# Mutating a helical minibinder against a polyhydroxyalkanoic acid system protein

The surface this binder covers, on a polyhydroxyalkanoic acid system protein from Gammaproteobacteria, is built from short stretches of helix, neighboring loops and a little strand. It mixes hydrophobic side chains with polar groups.

Target sequence: MAFRISLPGVTGALAGTGLHFLTAIQIESMSTIDIRSLHTLNHDAALIAADELAQDLAQKFAIDYGWDGDVIHFERPGVHGQIEVHDQRIEIRAHLGFLLIMLKPAIEQEIVRYLREHFGCDI

The starting binder has 71 residues arranged in two helices: SEARRRGLRRQWAEIQEAYRKEKRRLSAMERRLKAMGDAAAEELRVVRRALRDLDAENPSLAREFDRKLRQ

Here is the predicted structure of the unmutated complex.
């Protein structure tokens, strides 16, 4: 079966051109991670735990990251993502390039494991 | 262990097959759109962006797989 990748949010940009094969490229070229959960930490502890998660992801997937307020941003070829740390909720969103889709299950599994073990998330 | 390394090599081979297939597909689209001139200028920019992204992504993954295979 041919491998297909979807890019949420990009398809609309090409709809006005009428070139359906480019629309198919956009639909198939990227996938997203979107993990949202309540957490059980106080805010300062959540920021510390989020930084540790980001360090772990950076080590395992060679991803640079930086903070902007209570938001971590990730940037590497094939990844554009963020972790938002709220008082009672954590949100992780990422857009993955064509090849990194092959690693999506491993990335999600690591995120979910970390959230369960260190944030008290019920996911 | 040898099972872990075999698994990583298999995964890497699958990723390289996906890279080669997508590279061929996008390159063919680029040639077709380039031949259409100004009428397809925006579409050509999109395909060229996709080619650049793909070609940046593959070396990044190669470095990660090299690191994991050395462990």
């Amino acid at each position: 079966m041919a491998f297909r990748i979807s890019l949420p949010g990009v398809t609309g940009a090409l709809a006005g051109t009428g070139l359906h094969f480019l629309t198919a490229i956009q639909i198939e070229s990227m996938s997203t991670i979107d993990i949202r959960s309540l957490h059980t930490l106080n805010h300062d502890a959540a920021l510390i735990a989020a930084d540790e998660l980001a360090q772990d992801l950076a080590q395992k997937f060679a991803i640079d990251y930086g903070w902007d307020g209570d938001v971590i941003h990730f940037e590497r070829p094939g990844v554009h993502g963020q972790i938002e740390v709220h008082d009672q909720r954590i949100e992780i969103r990422a857009h993955l390039g064509f090849l990194l889709i092959m690693l999506k299950p491993a990335i999600e599994q690591e995120i979910v494991r970390y959230l369960r073990e260190h944030f008290g998330c019920d996911i | 262990s040898e099972a872990r390394r075999r698994g990583l090599r298999r995964q890497w081979a699958e990723i390289q097959e996906a890279y080669r297939k997508e590279k061929r597909r996008l390159s063919a689209m680029e040639r077709r759109l380039k031949a259409m001139g100004d009428a397809a200028a925006e579409e050509l920019r999109v395909v060229r962006r996709a080619l650049r992204d793909l070609d940046a992504e593959n070396p990044s993954l190669a470095r990660e797989f090299d690191r994991k295979l050395r462990q």

All structures and binding outcomes here are computational estimates, and none has been measured.

At the outset, binder I15, Y19, L54, N58 and L61 surround target L99, while binder E22 lies against target F98. Binder E57 hydrogen-bonds to the backbone of target F98, L99 and L100, binder S60 to target R76, and binder R67 to the backbone of target Q59 and K60.

Mutations always refer to the binder. Each candidate is made from, and compared with, the working design, the highest-ranked sequence up to that point.

## E14A + V46E

What happens with E14A + V46E?

The candidate is a better predicted binder and becomes the working design. Position 14, in the first helix, only grazes target M102 as either glutamate or alanine. Position 46, in the second helix, makes no lasting contact before or after. The binder settles somewhat differently, but these contacts do not explain the gain.

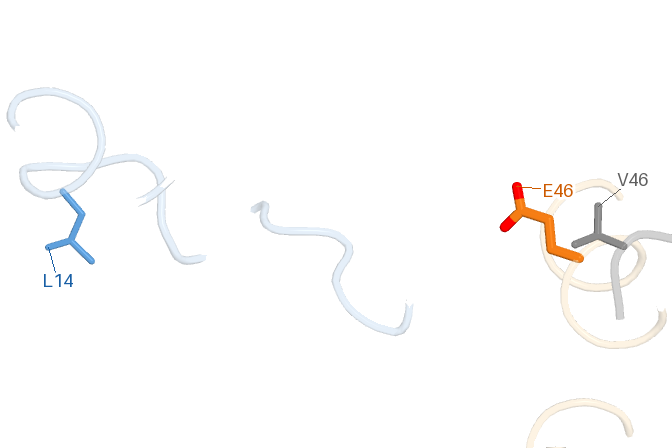
V46E is shown near target L14, with the old side chain in gray, the new one in orange and target residues in blue. These views use one predicted model apiece and draw its polar contacts as dashes; the text goes by what most predictions agree on, which may be fewer bonds.

## N58I + S60L

How does N58I + S60L fare in the second helix?

It scores far below the working design. N58 ordinarily rests against target L99, while S60 hydrogen-bonds to target R76 and touches target P77. The candidate cannot be placed reliably, so its contacts are unknown. Leucine lacks serine's hydroxyl, a plausible cost, though N58I may also contribute.

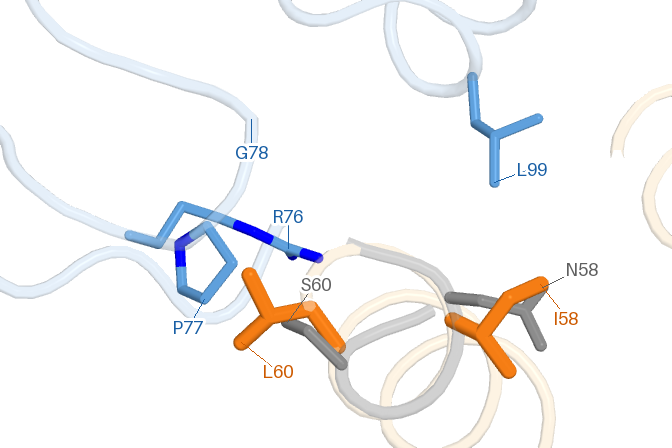
S60L and N58I are overlaid on the earlier pose beside target R76, P77, G78 and L99.

## A3E + Q11L

What does A3E + Q11L do to the first helix?

The calculation favors it, and both mutations are carried forward. Q11 only brushes target L103 in the working design, whereas L11 sits firmly against it, a natural pairing of hydrophobic side chains. Position 3 stays out of contact. Elsewhere, binder R67 and K68 gain hydrogen bonds to the backbone of target Q59 and K60, respectively. Leucine is the likelier contributor, but it is not tested alone.

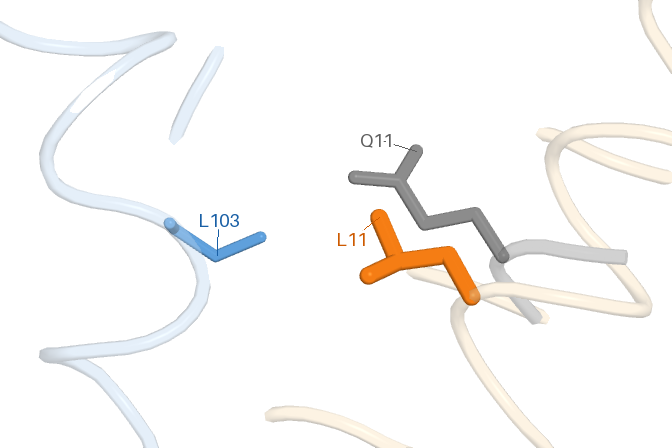
Q11L is shown beside target L103.

## A18L + K68V

Where does A18L + K68V stand?

It is a much poorer predicted binder, with no dependable placement. In the working design, A18 lightly touches target F98, L99 and M102, and K68 bonds to the backbone of target K60. Leucine may crowd the first site, and valine's side chain cannot donate a hydrogen bond at the second.

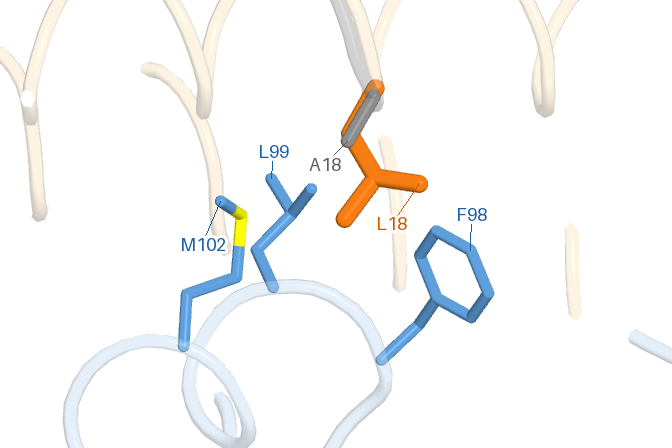
A18L is overlaid on the earlier pose near target F98, L99 and M102.

## A18R + E22M + N58K

How is A18R + E22M + N58K judged?

The calculation strongly disfavors it and leaves its position uncertain. E22 normally meets target F98, and N58 meets target L99. The mutations at 18 and 58 bring long, positive side chains to this hydrophobic patch, which may accommodate neither their bulk nor their charge. The effect of E22M cannot be separated.

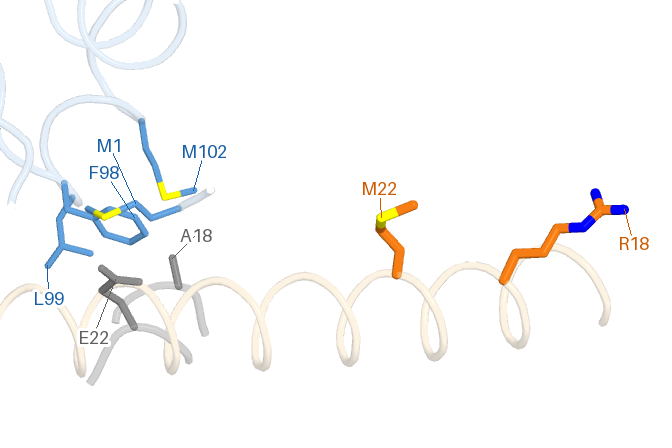
A18R and E22M are overlaid on the earlier pose near target M1, F98, L99 and M102.

## E22Y + L61V

What comes of E22Y + L61V?

This pair scores well below the working design and yields no trustworthy complex. A tyrosine could in principle stack with target F98, but it is bulkier than E22. Valine is shorter than L61 and less suited to a helix, so it may lose that residue's contact with target L99 and L100.

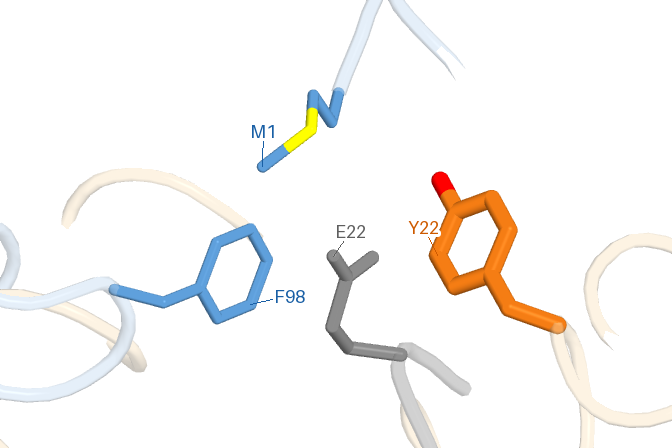
E22Y is overlaid on the earlier pose beside target M1 and F98.

## L26F + E57D

What is the effect of L26F + E57D?

The result is a far poorer predicted binder whose placement is unresolved. L26, in the first helix, has no regular target contact. E57 nestles against target G78, G97, L99 and L100 and bonds to the backbone of target F98, L99 and L100. Aspartate keeps the charge but is one carbon shorter, so it may not reach those backbone groups.

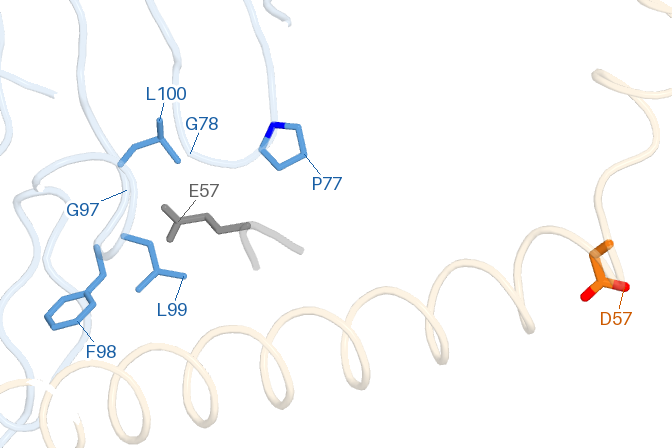
E57D is overlaid on the earlier pose near target G78 and G97 through L100.

## I15L + E46A

How does the calculation treat I15L + E46A?

It disfavors the pair heavily and finds no reliable arrangement. I15 fits against target L99 and M102. Leucine is the same size but branches differently, so shape may matter here. E46 has no lasting contact, although it arrived with an earlier gain and its removal could also count.

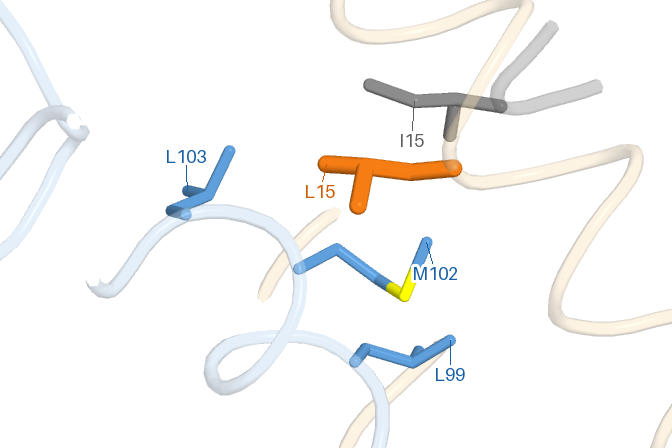
I15L is shown with target L99, M102 and L103.

## I15F + E43H

What follows from I15F + E43H?

The candidate scores far below the working design, and its docking is uncertain. Phenylalanine keeps position 15 hydrophobic, but its rigid ring may fit poorly between target L99 and M102. E43, in the second helix, only skims target L14, which says little about histidine's effect.

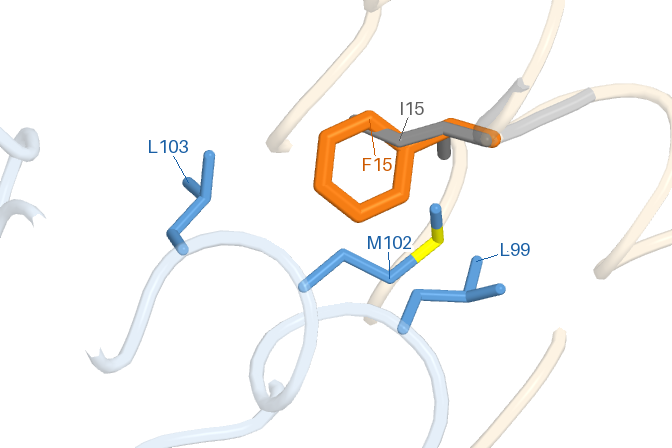
I15F is overlaid on the earlier pose near target L99, M102 and L103.

## L11F + E57L

How does L11F + E57L compare?

It is a much poorer predicted binder, with no credible binding geometry. L11F enlarges the side chain facing target L103. E57L might seem suited to the nearby target leucines, but it removes the carboxylate that accepts hydrogen bonds from their backbone, probably the greater loss.

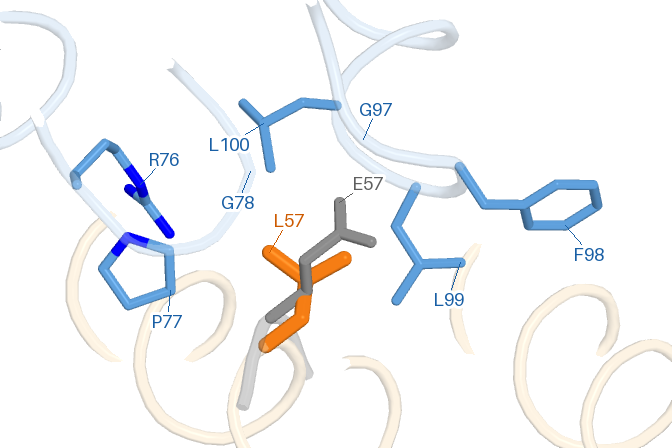
E57L is overlaid on the earlier pose near target G78 and G97 through L100.

## E43D + S60M + E64Q

What does E43D + S60M + E64Q produce?

The calculation strongly disfavors this candidate and cannot position it securely. E43 and E64 have only glancing contacts, with target L14 and A62 respectively, and their replacements are modest. Suspicion falls more on S60M, which trades the small hydroxyl-bearing partner of target R76 for a long nonpolar chain.

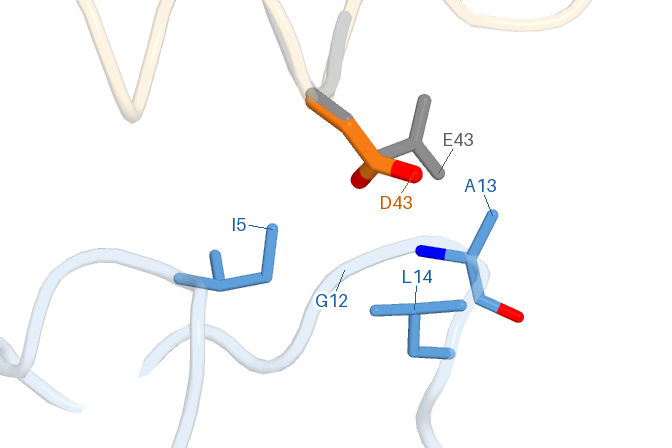
E43D is overlaid on the earlier pose near target I5, G12, A13 and L14.

## M29E + E57S + S60L

Where does M29E + E57S + S60L land?

It scores far below the working design, without a dependable model of the complex. M29, in the first helix, is not in regular contact at this stage. The other mutations disturb two polar attachments together: serine at 57 is probably too short to reach the target backbone, and leucine at 60 offers no side-chain hydrogen bond to target R76.

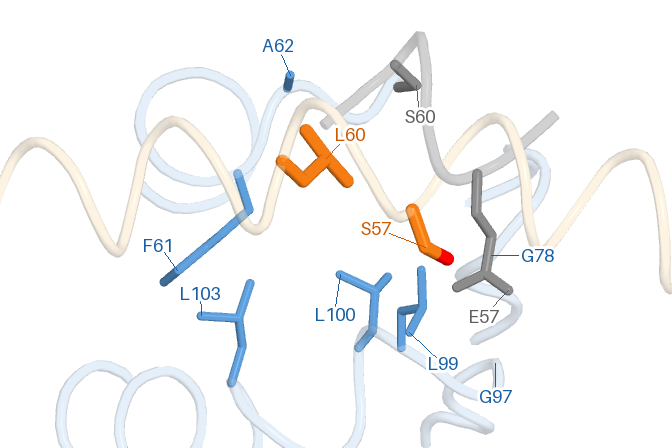
E57S and S60L are shown near target F61, A62, G78, G97, L99, L100 and L103.

## A14F + S60F + R67D

What happens when A14F + S60F + R67D are combined?

The combination is heavily disfavored by the calculation. The binder moves, and F14 makes fuller contact with target M102 than alanine does. However, F60 merely brushes target R76, losing serine's hydrogen bond and its contact with target P77. D67 gives up the bond to the backbone of target Q59, and binder K68 loses its bond to that of target K60. The added hydrophobic contact apparently cannot offset these losses.

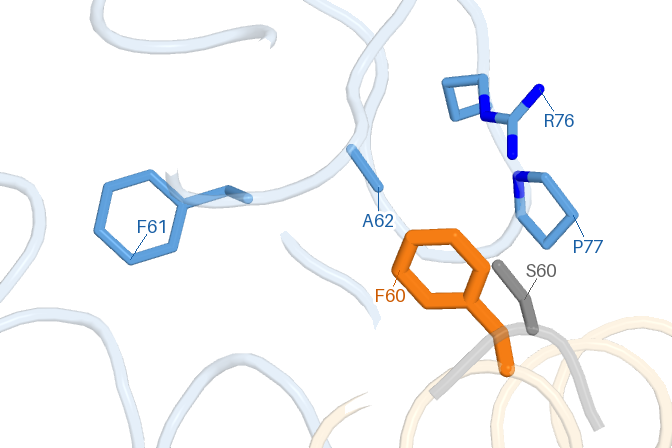
S60F is shown with target F61, A62, R76 and P77.

## V47W + K68R

How does V47W + K68R turn out?

It is a far poorer predicted binder and cannot be placed with confidence. V47, in the second helix, has no persistent contact, but tryptophan needs much more room. Arginine keeps the charge of K68 while altering the geometry of the group that bonds to the backbone of target K60. The contacts do not single out a cause.

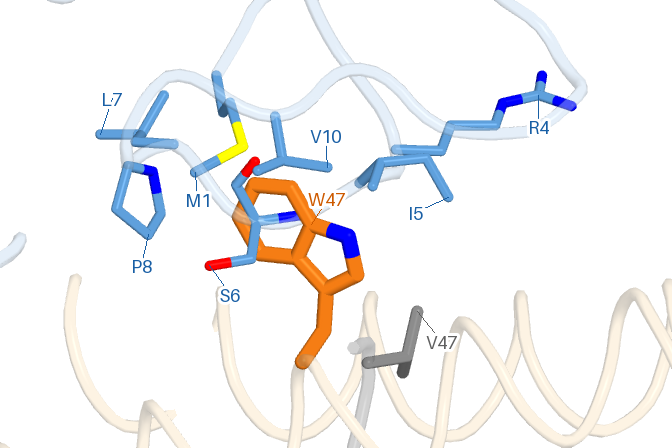
V47W is overlaid on the earlier pose near target M1, R4 through P8, and V10.

## E22M + R25F

What is the verdict on E22M + R25F?

The pair scores well below the working design, and its orientation is unclear. Methionine looks like a reasonable neighbor for target F98, and R25 has no regular contact to lose, so the drop is not explained. Removing two charges from the first helix might affect the binder's own structure.

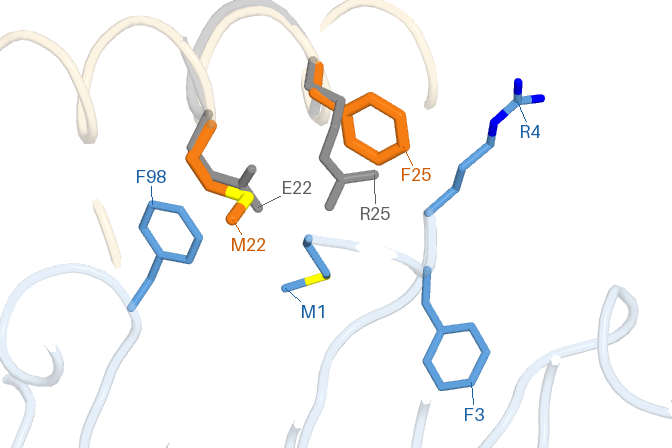
R25F and E22M are overlaid on the earlier pose near target M1, F3, R4 and F98.

## I15A + E57V + E64Q

How does I15A + E57V + E64Q perform?

The calculation strongly disfavors it and gives no reliable complex. Alanine removes most of the side chain that meets target L99 and M102, and valine cannot reproduce the bonds from E57 to the target backbone. Either could matter more than E64Q, at the fringe near target A62.

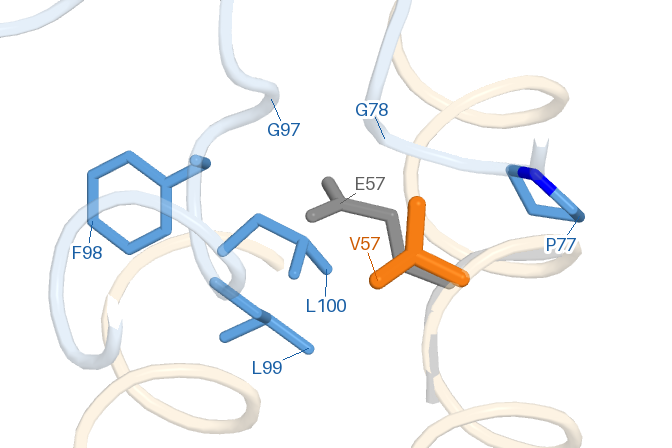
E57V is overlaid on the earlier pose near target G78 and G97 through L100.

## L26V + S60K

What does L26V + S60K bring?

It gives a much poorer predicted binder with an uncertain pose. L26 has no lasting target contact, though valine could weaken its helix. Lysine at 60 would put a long, positive side chain beside the positive target R76. Like the other replacements for S60, it is larger and lacks the hydroxyl.

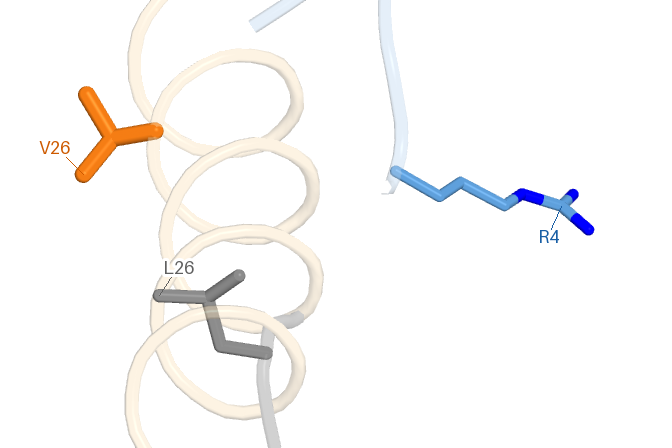
L26V is overlaid on the earlier pose near target R4.

## E43I + E57M

How is E43I + E57M rated?

It scores far below the working design and has no convincing placement. E43I alters only a faint contact with target L14. Methionine roughly matches the reach of E57 but lacks its carboxylate. Alongside the aspartate result, this suggests that the site needs both the length and the chemistry of glutamate.

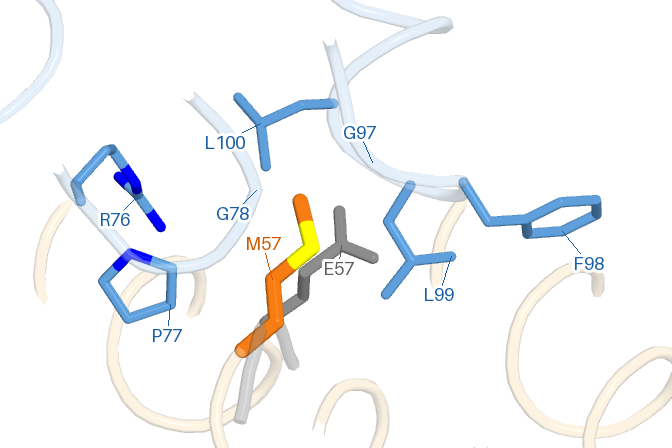
E57M is overlaid on the earlier pose near target G78 and G97 through L100.

## R63A + E64L + Q71E

What results from R63A + E64L + Q71E?

The candidate is a far better predicted binder and becomes the working design. E64 only grazes target A62, whereas L64 lies against target F61 as the binder repositions. Position 63 in the second helix and position 71 at the tail stay out of contact. Pairing leucine with an aromatic ring, while retaining the existing hydrogen bonds, plausibly explains the gain, though no candidate isolates it.

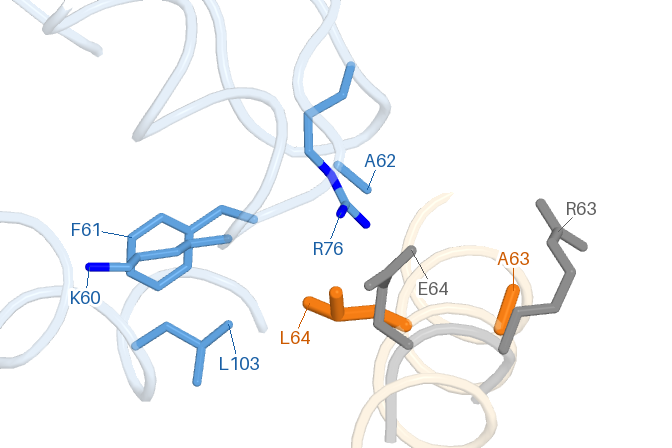
E64L and R63A are shown with target K60, F61, A62, R76 and L103.

## What this target wants from a binder

The best design overall carries A3E + Q11L + E14A + V46E + R63A + E64L + Q71E. It scores far above the start, and its interface is modelled with confidence.

Final sequence: SEERRRGLRRLWAAIQEAYRKEKRRLSAMERRLKAMGDAAAEELREVRRALRDLDAENPSLAALFDRKLRE

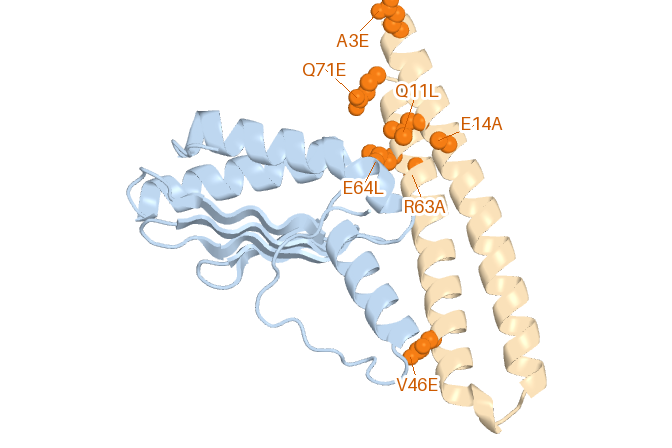
The final complex shows the target in pale blue, the binder in pale orange and side chains that differ from the start as orange spheres.

The predictions favor a close hydrophobic fit around target F98, L99, L100 and M102, supplied by binder I15, Y19, L54 and L61, with E22 and N58 alongside. Binder L64 and F65 extend the coverage to target F61 and L103. Leucine at 11 also comes with a gain, though it is not among the final design's main contacts.

They also favor specific polar partners: glutamate at binder position 57 for the backbone of target F98 through L100, a small serine at 60 for target R76, and R67 and K68 for the backbone of target Q59 and K60.

On this evidence, avoid replacing E57 or S60, reshaping I15, enlarging A18, or trading backbone hydrogen bonds for hydrophobic bulk. Candidates that change E22, N58 or L61 are disfavored too. Every candidate combines mutations, so these preferences are inferences, strongest at 57 and 60, where many different replacements point the same way.